# Shaping a Nanobody Around a Target Tryptophan

A tryptophan stood out at this site, a large aromatic ring on a helix rich in acidic residues. It belonged to our target, a ribbon-helix-helix domain-containing protein from Acetobacteraceae. All the structures and outcomes here were computed, so take them as plausible predictions that no experiment has checked.

The target sequence: MCNLLQGRDPADFAQTSRSVRLSGRSTSVRLERVFWDALGEIATAEGVSVPRLIALLHDEAEDWFGDIDNLASLLRAACILYRRRSP

The starting nanobody: EVQLVESGGGLVQPGGSLTLSCAASGFVSNIIGWAWYRQAPGKKRELVAGIFQLNIKDYMDSVKGRFTISRDNAKNSVYLQMNSLRAEDTAVYYCAADIRFSSDKRERKIYWGQGTLVTVSS

Predicted complex (target, then binder):
């Protein structure tokens, strides 16, 4: 039996909200700390700020799929998909 | 003017493989991402695979593990490697590109190819 959460810091799963500017409007995004940490790692690897990374991901998704119902879901998915990408 | 030209479609037996290619022509320097869509007769067009900013890839569930999307920025090209083909993969496949001509979001366009037919027949 896999015990993925054993030894993990419970604070990794606590949700926090951050304000980000998208298309000139402030939007609140609520994510677990583990996902904020993942976004920070991606942003550092890509040489951008976390707010800029969120805007890039949001704007591209909007280009292809139209209005985004749940920005938090998009960002969680992007964190997983980024780790699965081929170099 | 930008044009997208698909190639690689054809007739293949179940279990076979095909590689689709799509190349953008013209002065194109800012292709943000690519996607492959397909449309079978009488059905809605559906996203098959996308390759987006940061080399993020996404696939529809029924093709995961069988299809691989890749891009070659130097050739302004996208590819779809299709393995273990099934009858339900029969469709016209379209490539699409998200092309931006400036940093302004309002100056972006999705360009579409003409389509290439893939037929998987037993």
């Amino acid at each position: 039996m896999c015990n993925l959460l054993q030894g993990r810091d419970p604070a990794d799963f606590a949700q926090t909200s951050r304000s980000v500017r998208l298309s000139g409007r402030s939007t609140s995004v609520r994510l677990e700390r583990v996902f904020w940490d993942a976004l920070g790692e991606i942003a550092t690897a890509e040489g951008v700020s976390v707010p800029r990374l969120i805007a890039l991901l949001h704007d591209e998704a909007e280009d292809w799929f139209g209005d985004i119902d749940n920005l938090a879901s998009l960002l969680r998915a992007a964190c997983i998909l980024y780790r699965r990408r081929s170099p | 003017e930008v044009q997208l030209v698909e190639s690689g479609g054809g007739l293949v037996q179940p279990g076979g493989s095909l590689t689709l290619s799509c190349a953008a022509s013209g002065f194109v320097s800012n292709i943000i991402g690519w996607a492959w869509y397909r449309q079978a007769p009488g059905k809605k067009r559906e996203l098959v695979a996308g390759i987006f900013q940061l080399n993020i890839k996404d696939y529809m569930d029924s093709v995961k593990g069988r299809f691989t999307i890749s891009r070659d920025n130097a050739k302004n090209s996208v590819y779809l490697q299709m393995n273990s083909l099934r009858a339900e993969d029969t469709a016209v496949y379209y490539c699409a590109a998200d092309i931006r001509f400036s940093s302004d979001k309002r100056e972006r366009k999705i360009y579409w190819g003409q389509g290439t037919l893939v037929t998987v027949s037993s």

Numbering ran sequentially along each chain, without an antibody scheme. The tryptophan was target Trp64, and all three of the binder's recognition loops, CDR1, CDR2 and CDR3, met it. CDR2 also reached toward target Leu81 and Tyr82. Each mutant was built on the best design so far, which I'll call the current lead.

## 1. W34F

W34F versus the current lead, in predicted binding: advantage to the lead. Binder Trp34, in CDR1, only grazed target Trp64, yet with phenylalanine there the nanobody could not be placed reliably. So slight a contact explained little, and the larger ring may have mattered for supporting the binder's own loops.

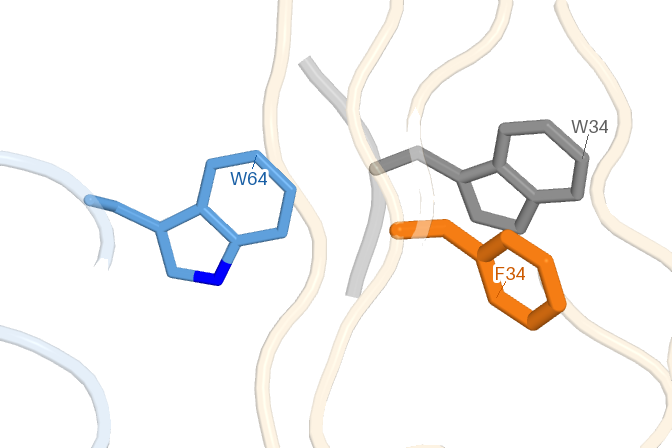
W34F beside target Trp64, with the old side chain in gray, the new one in orange and the target in blue. Each close-up shows one of several predicted models, with close polar atoms joined by dashes; the description keeps to bonds found in a majority of the models.

## 2. I56V

Relative to the current lead, I56V was predicted to bind worse. In CDR2, binder Ile56 rested against target Leu81 and Tyr82, whereas the mutant had no dependable binding geometry. Valine is one carbon smaller and perhaps left that hydrophobic patch underfilled.

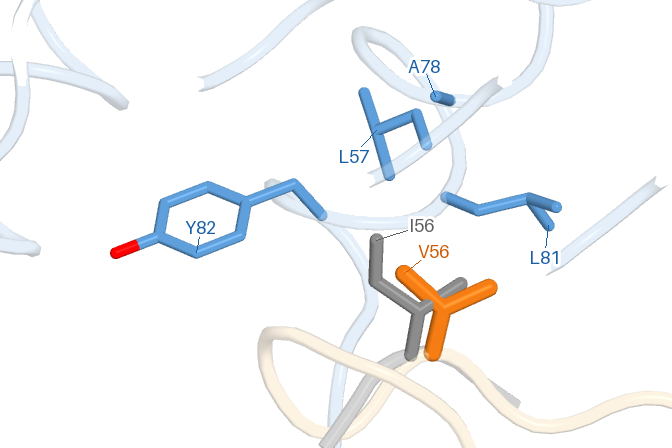
I56V among target Leu57, Ala78, Leu81 and Tyr82.

## 3. D98L

Once D98L was made, predicted recognition of the target improved greatly, and this mutant became the current lead. Binder Asp98, in CDR3, had lain against target Asp63 and Trp64, putting negative charges close together. Leucine kept the same neighbors. It probably relieved the repulsion while offering the tryptophan a better nonpolar surface.

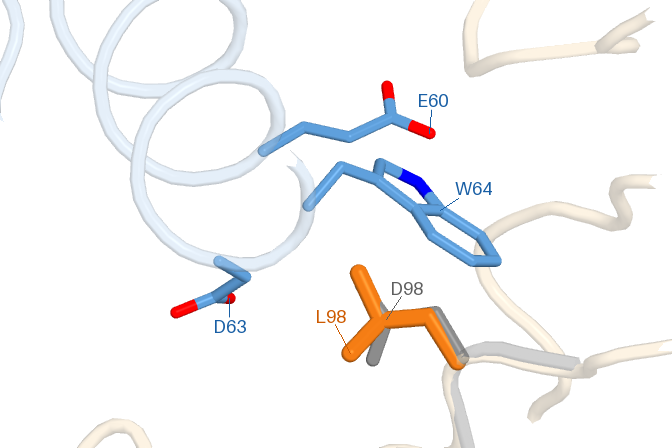
D98L with target Glu60, Asp63 and Trp64.

## 4. F52R

Now, when it came to F52R, modelled binding got much worse. Binder Phe52, in CDR2, had nestled against target Glu60, Trp64 and Phe65. With arginine, no trustworthy complex emerged. A positive charge might look attractive near a glutamate, but this spot seemed to need the flat hydrophobic ring.

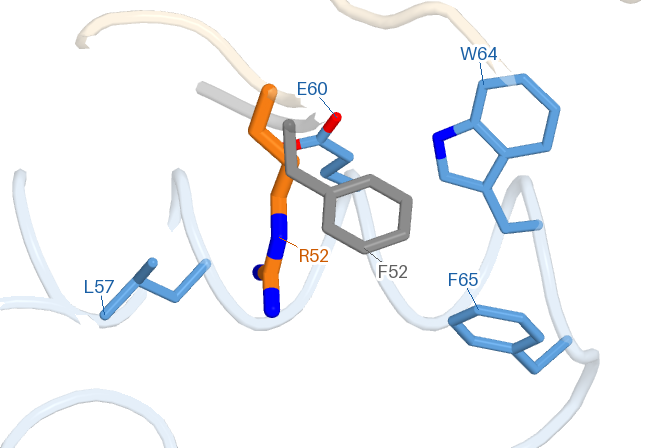
F52R laid onto the earlier design's pose, with target Leu57, Glu60, Trp64 and Phe65.

## 5. Q53L

Q53L yielded a binder expected to grip the target far less firmly than the current lead. Binder Gln53, in CDR2, had hydrogen-bonded to target Glu60 and to the backbone of target Leu56. Leucine's side chain cannot form such bonds, which likely explained why the mutant's position on the target became uncertain.

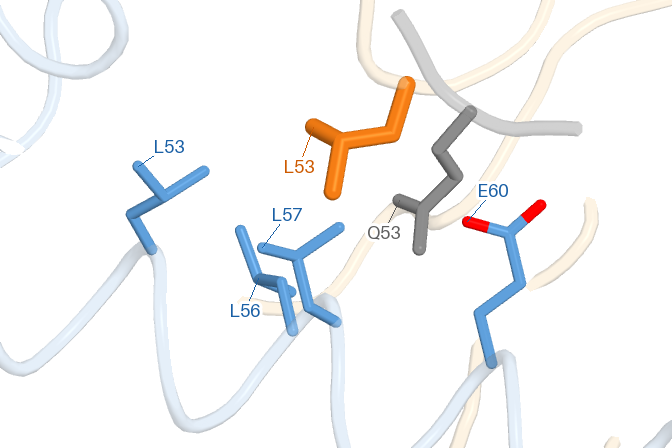
Q53L with target Leu53, Leu56, Leu57 and Glu60.

## 6. I32H

So here was the deal with the I32H mutant: its predicted binding was far worse. Binder Ile32, in CDR1, had leaned on target Glu60, and histidine left the docking unresolved. A glutamate has a nonpolar stem beneath its charge, and isoleucine may have fitted that better than a polar ring did.

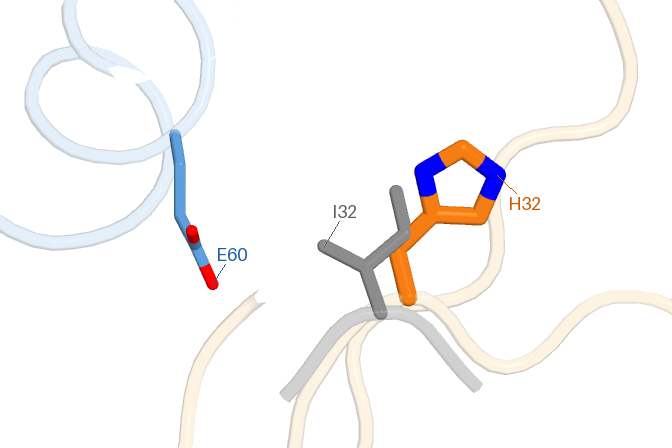
I32H next to target Glu60.

## 7. I110D

I110D versus the current lead, in computed binding: a large advantage to the lead. Binder Ile110, in CDR3, had covered part of target Trp64, and the mutant found no convincing fit. Aspartate presumably took away well-shaped nonpolar surface while bringing negative charge toward an acidic helix.

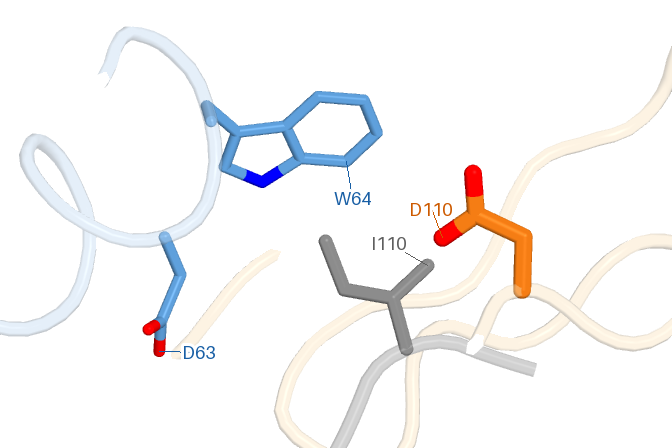
I110D near target Asp63 and Trp64.

## 8. F52A

Relative to the current lead, F52A was expected to bind far worse. The binder ring that had touched target Glu60, Trp64 and Phe65 shrank to a methyl group, and no clear bound arrangement remained. Alanine added no charge, so losing the ring appeared to be damaging in itself.

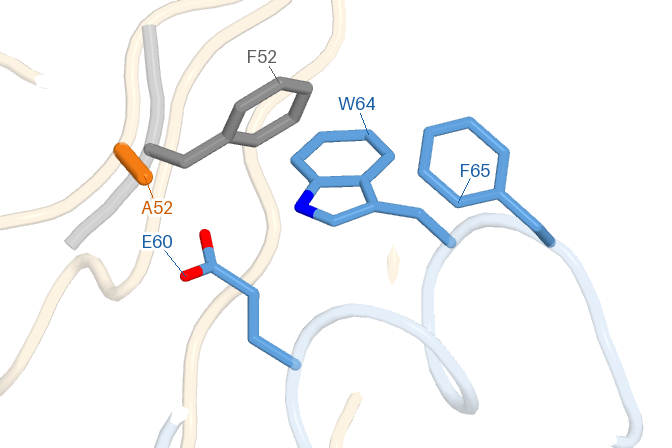
F52A superimposed on the earlier design's pose, with target Glu60, Trp64 and Phe65.

## 9. L98G

With L98G in place, predicted recognition of the target deteriorated sharply. Binder Leu98 had pressed against target Asp63 and Trp64, while the glycine mutant could not be positioned with confidence. Avoiding a negative charge here was apparently not enough. Leucine's bulk probably counted too, and glycine may also have loosened CDR3.

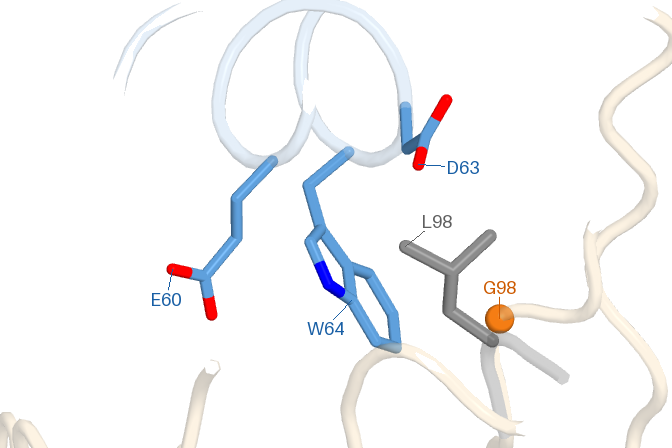
L98G with target Glu60, Asp63 and Trp64.

## 10. W34L

When it came to W34L, computed binding got much worse. Binder Trp34 had only brushed target Trp64, but leucine, like phenylalanine earlier, left the complex poorly defined. The contacts again offered no explanation, though both results fitted a structural role for tryptophan within the nanobody.

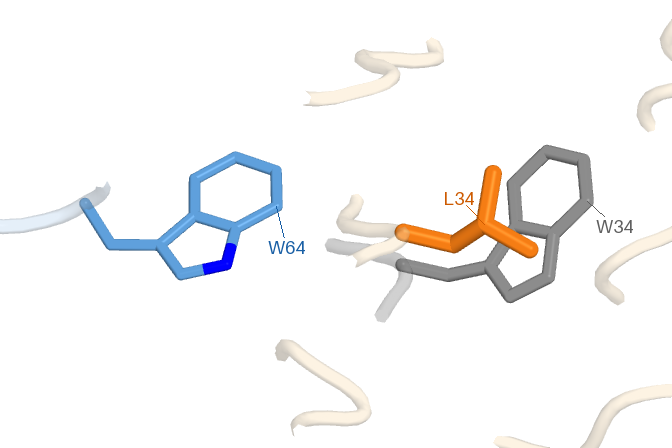
W34L beside target Trp64.

## 11. K57Q

K57Q yielded a binder predicted to grip the target more firmly, and it became the current lead, with D98L retained. At this CDR2 position, lysine and glutamine alike made only glancing contact with target Leu81 and Ser86, so the contacts did not account for the gain. Removing a positive charge near target Arg85 was one possible reason.

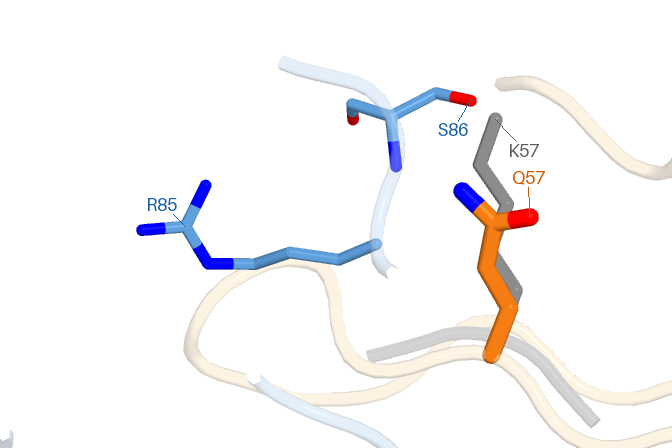
K57Q near target Arg85 and Ser86.

## 12. L54I

Here was the deal with L54I: modelled binding was far worse. Binder Leu54, in CDR2, had touched target Glu46 and Tyr82. Isoleucine kept Glu46 but traded Tyr82 for target Leu53 and Leu57.

Nearby, binder Phe52 and Ile56 picked up target Ala61 and Ala78, respectively. However, Phe52 lost target Trp64, and binder Gln53 lost hydrogen bonds to target Leu56 and Glu60. Isoleucine branches close to the backbone, which may have pushed the loop out of register.

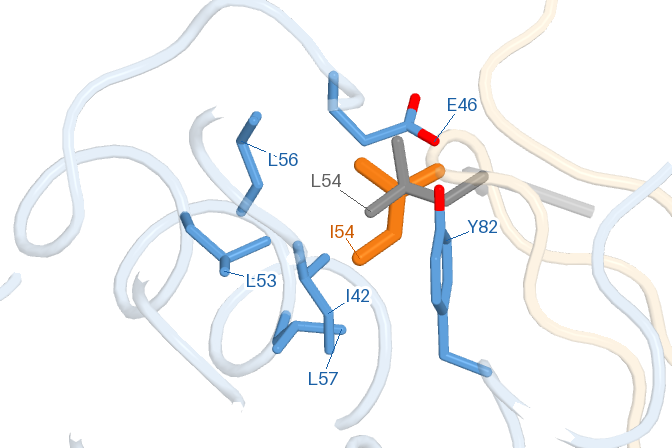
L54I among target Ile42, Glu46, Leu53, Leu56, Leu57 and Tyr82.

## 13. L54F

L54F versus the current lead, in predicted binding: advantage to the mutant, which took over as lead. Binder Phe54 kept target Glu46 and Tyr82 and added target Leu53, Leu56 and Leu57, suggesting that the ring filled a hydrophobic pocket more completely. Elsewhere, binder Gln57 settled against target Ser86 and hydrogen-bonded to its backbone, while binder Leu98 reached target Glu60.

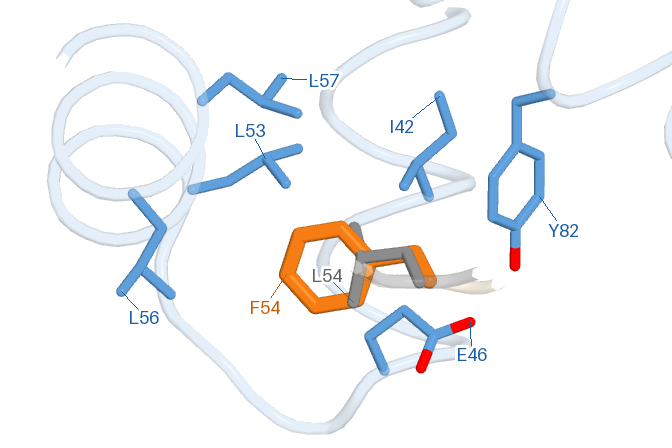
L54F among target Ile42, Glu46, Leu53, Leu56, Leu57 and Tyr82.

## 14. F52T

Relative to the current lead, F52T was predicted to bind far worse. Binder Phe52 had still spanned target Glu60, Trp64 and Phe65, and threonine gave no credible docking. A small, polar side chain was presumably a poor partner for those aromatic rings.

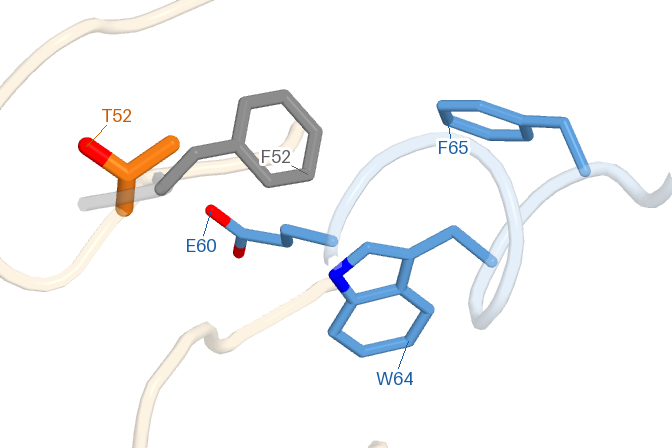
F52T laid onto the earlier design's pose, with target Glu60, Trp64 and Phe65.

## 15. F52L

Once F52L was made, computed recognition of the target deteriorated greatly. Binder Leu52 held on to target Glu60 and Trp64 but no longer reached Phe65. Binder Gln53 gained contact with target Leu56, while binder Gln57 lost its hold on target Ser86. Hydrophobicity alone seemed insufficient without phenylalanine's reach and shape.

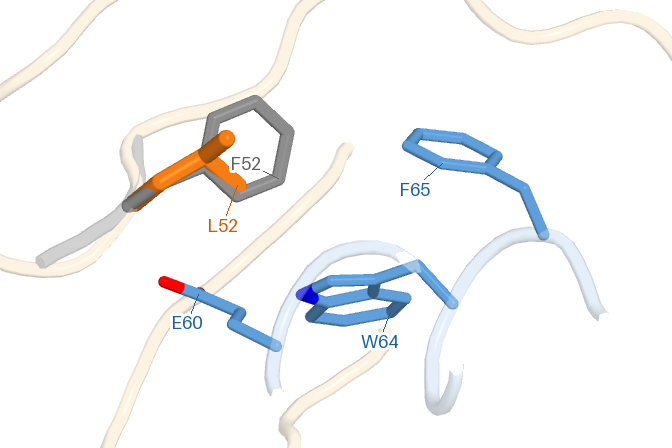
F52L with target Glu60, Trp64 and Phe65.

## 16. A35V

Now, when it came to A35V, predicted binding stayed about where it was, and the current lead kept its alanine. Either side chain at this CDR1 position touched target Trp64. There appeared to be room for a little more bulk, but no reward for it.

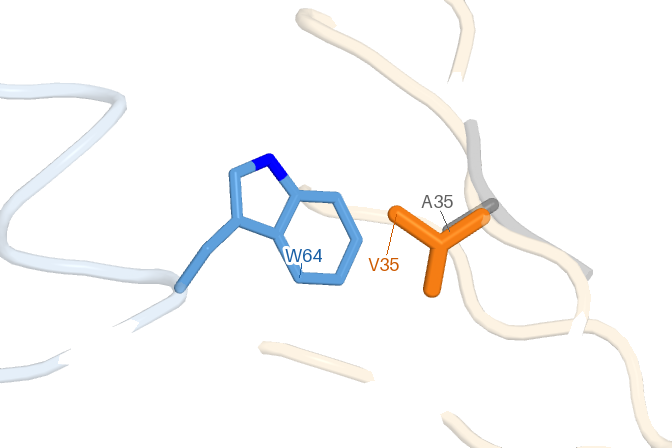
A35V beside target Trp64.

## 17. Q57I

Q57I yielded a binder expected to grip less firmly than the current lead. Binder Gln57 had lain along target Arg85 and Ser86, hydrogen-bonding to the Ser86 backbone, whereas isoleucine touched target Arg83. Binder Asn55 also shifted its hydrogen bonding from Ser86 to Arg83, and binder Gln53 gained contact with target Leu56. The new arrangement apparently did not repay the lost bonds.

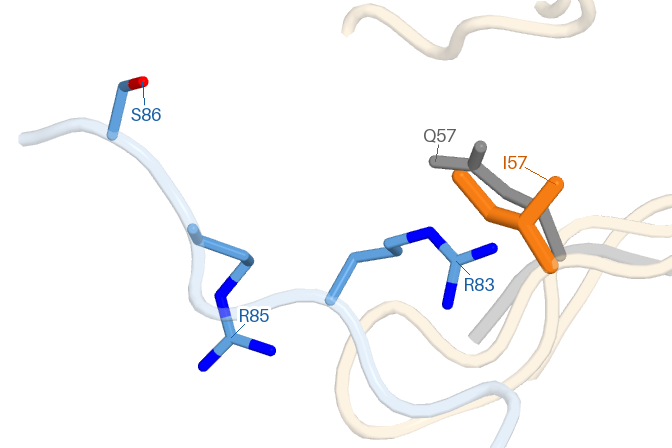
Q57I with target Arg83, Arg85 and Ser86.

## 18. I110Y

So here was the deal with I110Y: predicted binding was far worse. Tyrosine touched target Trp64, as isoleucine had, and binder Lys105 gained a salt bridge to target Glu62. But binder Gln57 lost its hydrogen bond to target Ser86, and binder Leu98 lost target Glu60. The bulkier ring may have tilted the nanobody.

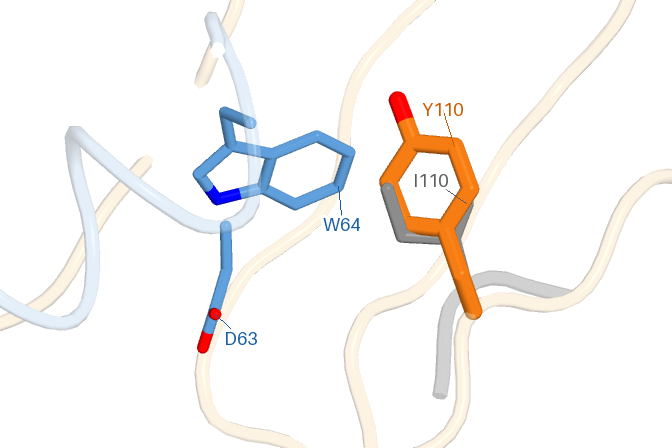
I110Y near target Asp63 and Trp64.

## What this target wanted

The best design overall carried L54F+K57Q+D98L. It was predicted to bind far better than the starting nanobody, with a confidently modelled interface.

Its sequence: EVQLVESGGGLVQPGGSLTLSCAASGFVSNIIGWAWYRQAPGKKRELVAGIFQFNIQDYMDSVKGRFTISRDNAKNSVYLQMNSLRAEDTAVYYCAALIRFSSDKRERKIYWGQGTLVTVSS

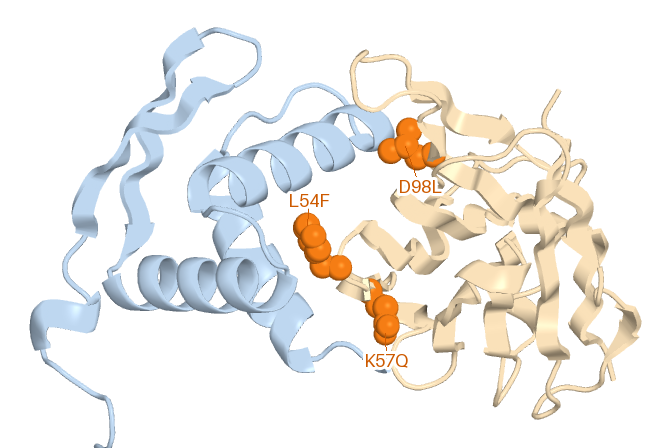
The whole final complex, with the target in pale blue, the binder in pale orange and the L54F+K57Q+D98L side chains as orange spheres.

Around target Trp64, the predictions favored closely fitted nonpolar side chains on the binder: phenylalanine at 52, leucine at 98, isoleucine at 110, and alanine or valine at 35. Toward target Tyr82 and the neighboring leucines, they favored binder Phe54 and Ile56.

They favored amides where the target offered its backbone, with binder Gln53 bonding to target Leu56, and binder Asn55 and Gln57 to target Ser86. They also favored keeping binder Ile32 against target Glu60, and retaining binder Trp34 despite its faint contact.

The things to avoid, on these predictions, were acidic residues at binder positions 98 and 110, smaller side chains at 34, 52, 56 and 98, and aliphatic replacements for the glutamines at 53 and 57. Arginine at 52, isoleucine at 54 and tyrosine at 110 were costly too. Even in the hydrophobic patches, the predictions favored a particular shape at each key position.